The binder, a 120-residue nanobody (VHH), covered a mostly helical face of a ParB N-terminal domain-containing protein from Ruminococcus. That surface combined exposed leucines, charged side chains and an adjoining loop. All structures and binding outcomes here were computed, and none was checked by experiment.

Target sequence: MNTPQFDLGAMLSAPQTAIQQIPCDQLKPYHNHKFELYSGERLEDMVASIKENGVLSPIIVQPIEDGYEILIGHNRWNASKLAGLPTVPAIVKTGLTEDEAEMYVIESNVMQRGAPFPVK

Starting nanobody: QVQLQESGGGLVQAGGSLRLSCAASGSISSIEYMDWDRQAPGKQRELVATIFSSGTTNYADSVKGRFTISRDNAKNTVYLQMNSLKPEDTAVYYCNALIKEESGPAFLYWGQGTQVTVSS

This is the structural model for those sequences.
């Protein structure tokens, strides 16, 4: 029986690590995603930081029929849109099964609760 | 289930005014922010204006001084007052909101859009 393992470093270092600038309007939140997005002062601070510095850590997405679905980085995407950026730096993962994609979303959500903004 | 409904679009001559409304309905605990974006034919969707729960507002440079975003919290409604309209403002305008349901995390919601056409 496999214990699910999540390694953000391995995800970023795979052959699919080329960073692409994806228009914000081609990005969609994960289809079964229910997790808390930043709000209030935390969101406003992230928007201000992104306006000044841009997004420093790329988001992780997968292709779908009419764009890309976000696996990691929903807050960075949301704050980038609110900052008025035309694009977001992203790494595109292809060929994921439904279970593999869901694992990305679940594991990043856990890691995010233990860490501040990815912009820093 | 929360829904957003835009209204107030239409045809107006250059120099004229329109007010768009976006009403949120359903089981709403709080509206963390609401925004308007727009998409002209053949163009990328762009942010127009945002209002946060704090009252902070943001505007795209192309609309500053002409458009005003405001909200009526009692009605869960946001407005976009569009003055001094130009043919370049012709687009479908979409309302988006980050809304916290009564017993859950915040989700993003969007409307179906309302057409604004500015004739020269």

Numbering ran sequentially along each chain, with no antibody scheme applied. Every substitution was made in the binder, on the parent sequence, meaning the best design up to that point.

## Mutant 1: Y33->V

Y33 in CDR1 lay against target L43, N78 and L82 and hydrogen-bonded to N78. With Y33->V, predicted binding weakened. The mutant could not be placed reliably, probably because valine lacked both the ring's reach and its hydroxyl.

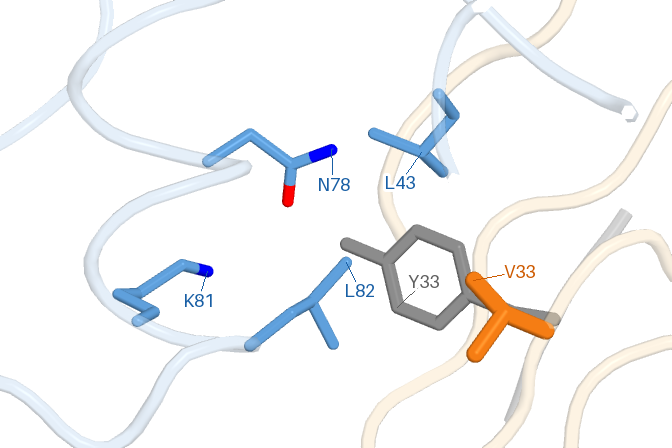
Y33->V beside target L43, N78, K81 and L82, with the old side chain gray, the new one orange and target residues blue. Only one of the repeated predictions is pictured each time, with dashes for its possible hydrogen bonds; the discussion ignores those that don't recur across predictions.

## Mutant 2: S54->V

S54 in CDR2 hydrogen-bonded to target E44. Modelling S54->V suggested poorer binding. Its contacts were uncertain, but valine had no hydrogen-bond donor on its side chain to offer the carboxylate, a likely cost.

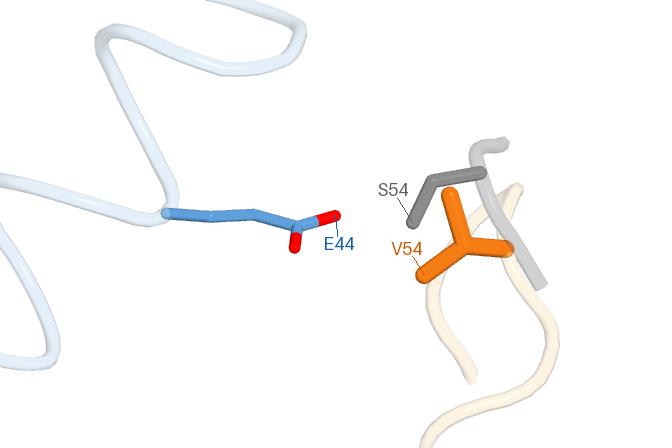
S54->V beside target E44.

## Mutant 3: T56->N/N58->F

In CDR2, T56 hydrogen-bonded to target E44 and N58 to target K51. The binder with T56->N/N58->F was a much weaker predicted hit than the parent sequence. No dependable pose emerged. Phenylalanine could not accept the lysine's hydrogen bond, though either substitution may have been responsible.

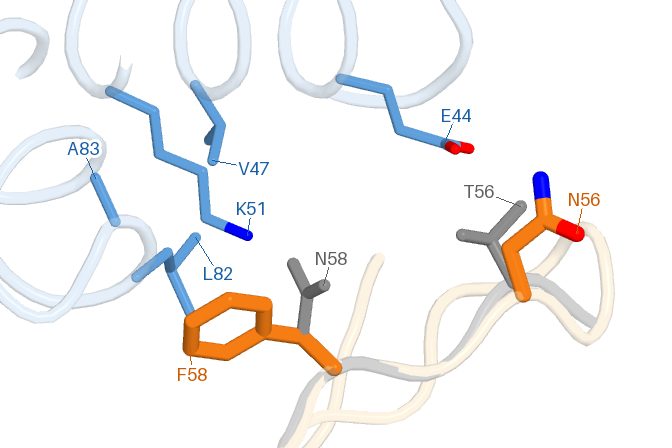
T56->N/N58->F laid onto the parent's pose, near target E44, V47, K51 and L82.

## Mutant 4: F52->R/F107->V

F52 in CDR2 rested on target L43, E44 and L82, and F107 in CDR3 on target K34. With F52->R/F107->V, computed binding declined, and the binder's placement became uncertain. Arginine may have suited the two leucines poorly, but the effect of shrinking F107 could not be separated from this.

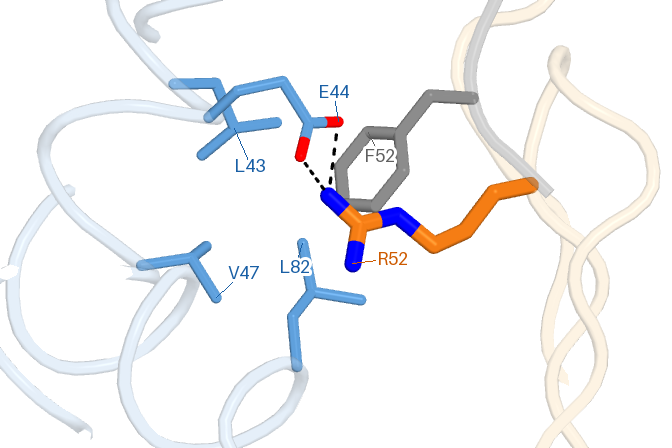
F52->R beside target L43, E44, V47 and L82.

## Mutant 5: E32->L

E32 in CDR1 touched target S39. Evaluating E32->L suggested far poorer binding. The model gave no trustworthy contacts. A purely hydrocarbon side chain was plausibly a poor partner for this polar stretch of target loop.

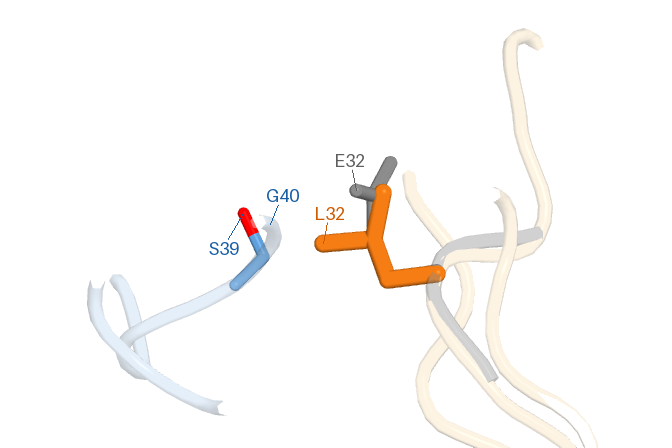
E32->L laid onto the parent's pose, near target S39 and G40.

## Mutant 6: L98->I/F107->N

In CDR3, L98 sat against target L37 and S39, and F107 against target K34. The binder with L98->I/F107->N was predicted to be a far weaker hit than the parent sequence. Its pose was unresolved. Isoleucine's branching nearer the backbone may have spoiled a close fit, and losing the ring at 107 may also have mattered.

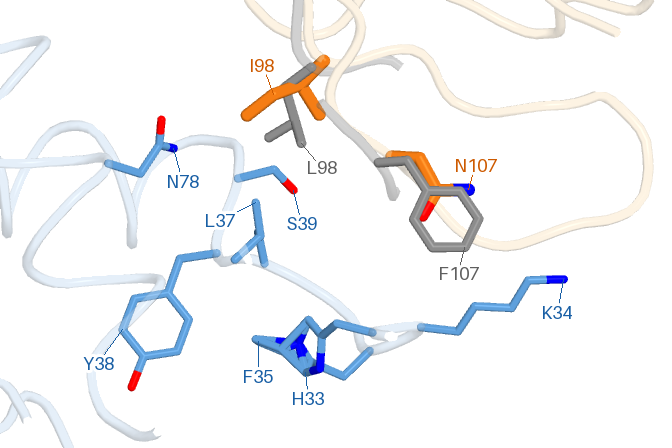
L98->I/F107->N laid onto the parent's pose, near target K34, L37 and S39.

## Mutant 7: L108->F

L108 in CDR3 made hydrophobic contact with target L37 and W77. With L108->F, modelled binding fell sharply, leaving no credible docked arrangement. Both side chains were nonpolar, so the larger, flatter ring was the likely problem.

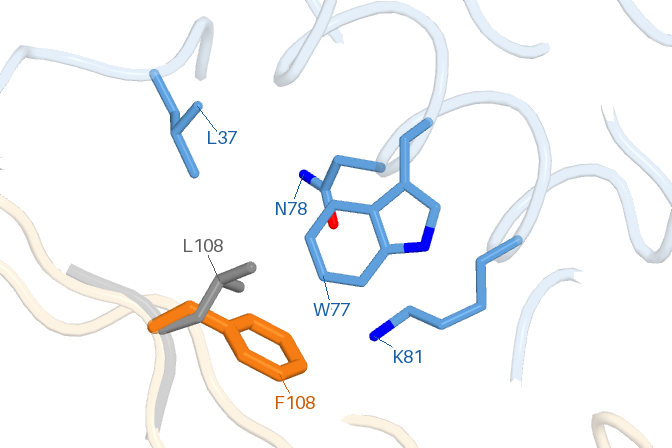
L108->F laid onto the parent's pose, near target L37, W77, N78 and K81.

## Mutant 8: Y33->P/F52->Y

Y33 and F52 shared target L43 and L82, with Y33 also bonding to N78 and F52 touching E44. The calculation for Y33->P/F52->Y suggested poorer binding. Contacts could not be assigned. Like valine earlier, proline removed the ring and hydroxyl at 33, which might have been enough, so tyrosine at 52 could not be judged.

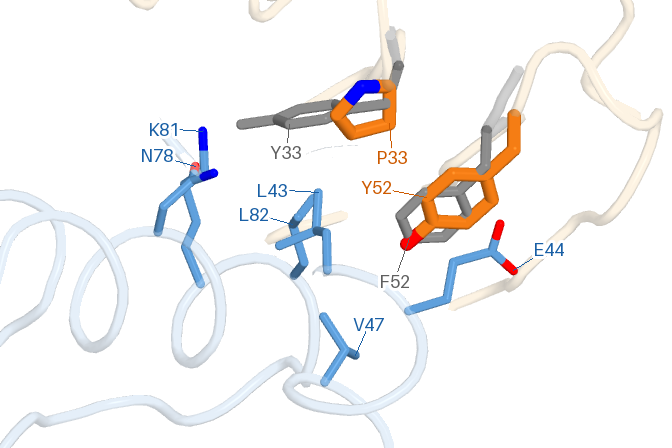
Y33->P/F52->Y laid onto the parent's pose, near target L43, E44, N78 and L82.

## Mutant 9: N58->G/F107->Q

N58 supplied the hydrogen bond to target K51, while F107 leaned on target K34. The binder with N58->G/F107->Q was a weaker computed hit than the parent sequence, with an uncertain orientation. Both replacements of N58 had now removed its amide, consistent with a useful bond, though neither was tested alone.

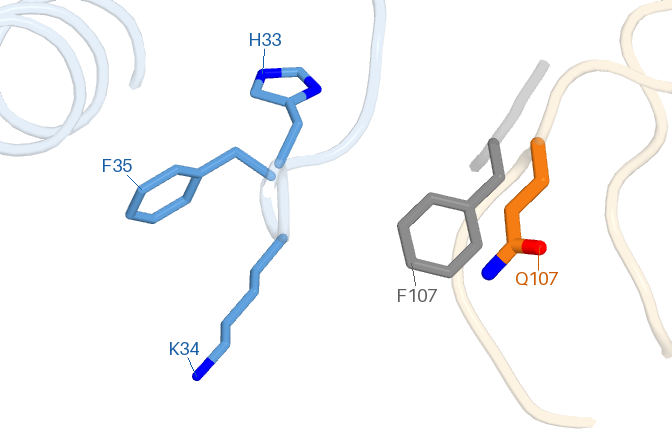
F107->Q beside target H33, K34 and F35.

## Mutant 10: F52->L/F107->I

F52 covered target L43, E44 and L82, and F107 met target K34. With F52->L/F107->I, expected binding weakened greatly. No pose was convincing. Both positions stayed hydrophobic, which implied that aromatic size or shape mattered at one or both.

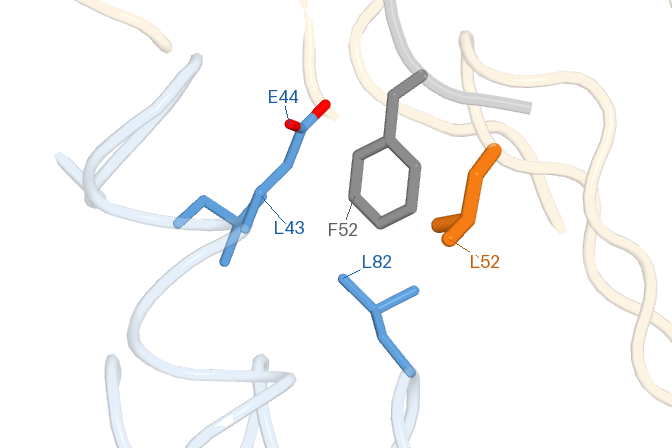
F52->L beside target L43, E44 and L82.

## Mutant 11: L98->K

L98 nestled against L37 and S39 in the target loop. Modelling L98->K suggested much poorer binding, and the complex was ill defined. Lysine probably lost leucine's compact fit while bringing a charge next to target L37.

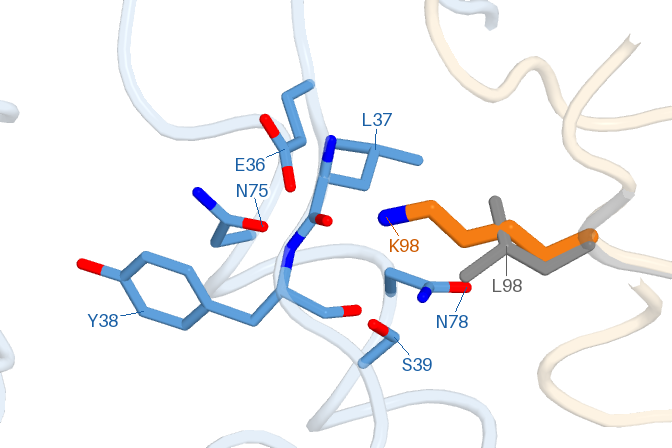
L98->K laid onto the parent's pose, near target E36, L37, S39 and N78.

## Mutant 12: L98->M

The same leucine, in contact with target L37 and S39, was exchanged for methionine. The binder with L98->M was a weaker predicted hit than the parent sequence. It too lacked a reliable pose. The smaller penalty than with lysine suggested that nonpolar character helped, but that leucine's shape also counted.

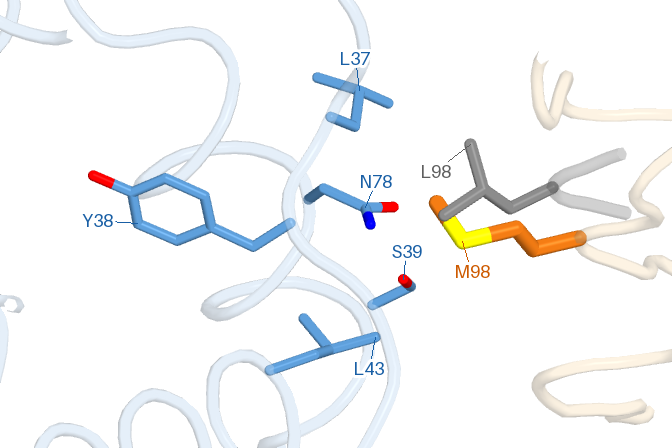
L98->M beside target L37, Y38, S39, L43 and N78.

## Mutant 13: S54->D

The hydroxyl of S54 bonded to target E44. With S54->D, predicted binding dropped steeply. The pose was uncertain, but aspartate would have both removed the donor and set two negative charges together, perhaps explaining why it fared worse than valine.

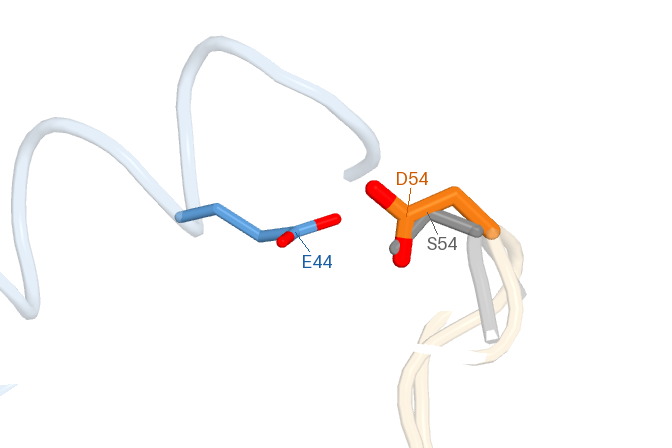
S54->D laid onto the parent's pose, near target E44.

## Mutant 14: E32->D

E32 lay alongside target S39. The calculation for E32->D suggested better binding, and this mutant became the parent sequence. D32 kept the S39 contact and added a hydrogen bond to the backbone of target G40. The shorter side chain apparently positioned its carboxylate for a bond that leucine could not have made.

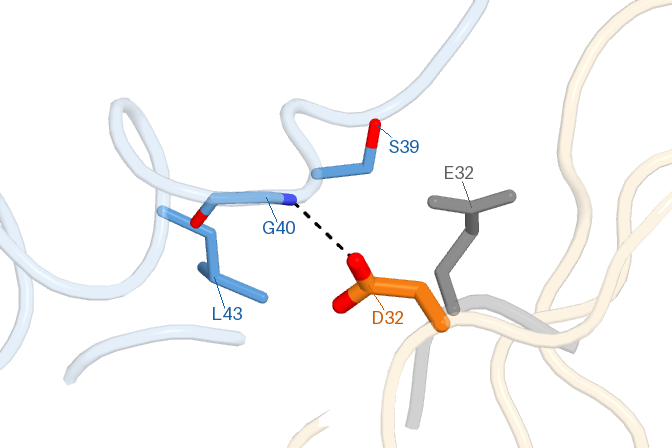
E32->D beside target S39, G40 and L43.

## Mutant 15: T50->V/T56->L

In the new parent's CDR2, T50 only grazed target L82, and T56 hydrogen-bonded to target E44. The binder with T50->V/T56->L was a stronger predicted hit, and both substitutions were carried forward. V50 settled against L82, whereas L56 lost the bond and merely brushed E44. Binder L47 gained contact with target G84, and F52 with target V47, while Y33 lost its packing against target N78. Better nonpolar packing may have outweighed the lost bond, but neither substitution could be credited alone.

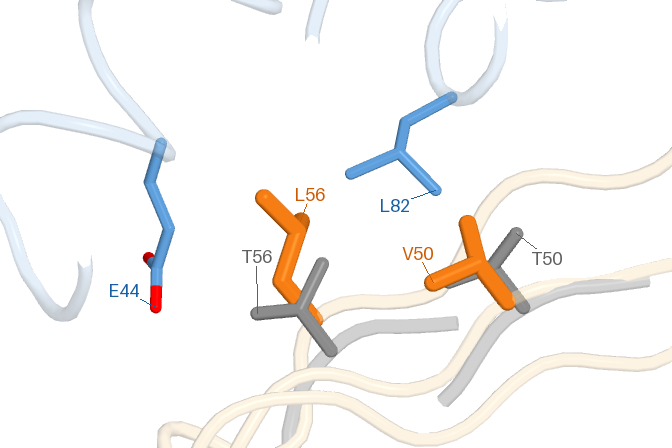
T50->V/T56->L beside target E44 and L82.

## Mutant 16: V50->M/F52->N

V50 touched target L82, and F52 now spanned target L43, E44, V47 and L82. With V50->M/F52->N, computed binding weakened greatly, and the model no longer settled on a pose. Asparagine probably left the hydrophobic patch poorly covered, and the longer methionine may have crowded it.

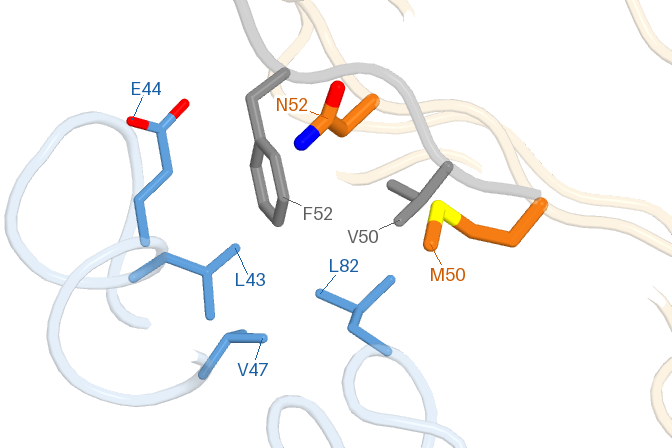
V50->M/F52->N beside target L43, E44, V47 and L82.

## Mutant 17: Y109->L

Y109 in CDR3 had no persistent contact with the target. Modelling Y109->L suggested better binding, and the substitution was kept. L109 made no lasting contact either, so the contacts did not explain the gain.

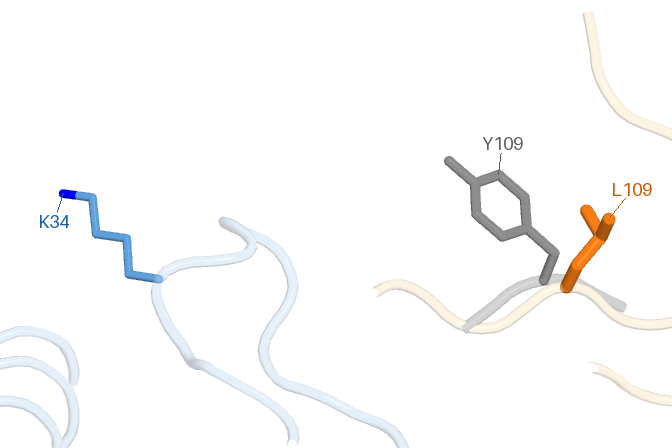
Y109->L with target K34.

## The final design and the target's preferences

The best design carried E32->D/T50->V/T56->L/Y109->L. Its interface was modelled with confidence, and its predicted binding was far better than that of the starting nanobody.

Final sequence: QVQLQESGGGLVQAGGSLRLSCAASGSISSIDYMDWDRQAPGKQRELVAVIFSSGLTNYADSVKGRFTISRDNAKNTVYLQMNSLKPEDTAVYYCNALIKEESGPAFLLWGQGTQVTVSS

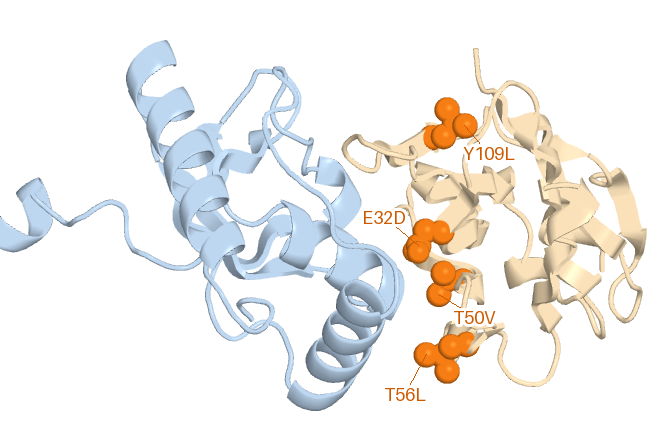
The final complex, with the target pale blue, the binder pale orange and side chains that differ from the start as orange spheres.

The predictions favored close nonpolar coverage of target L43, V47 and L82, supplied by aromatic binder residues Y33 and F52, with V50 and framework L47 beside them. They also favored leucine at binder 98 and 108, where both met target L37 and L108 reached W77.

Around these contacts, the preferred design used short polar side chains: D32 for the target G40 backbone, S54 for target E44, and N58 for target K51 and the L82 backbone. The Y33 hydroxyl bonded to target N78, and framework Q44 and R45 added bonds to target P86 and D25. The bond from position 56 appeared dispensable, at least alongside V50, and leucine was preferred at 109 for no evident reason.

The predictions argued against an acid or valine at binder 54, leucine at 32, valine at 33, lysine or methionine at 98, and phenylalanine at 108. Every mutant that replaced F52, N58 or F107 also fared worse, but always with a second substitution, so the case for keeping each was less direct.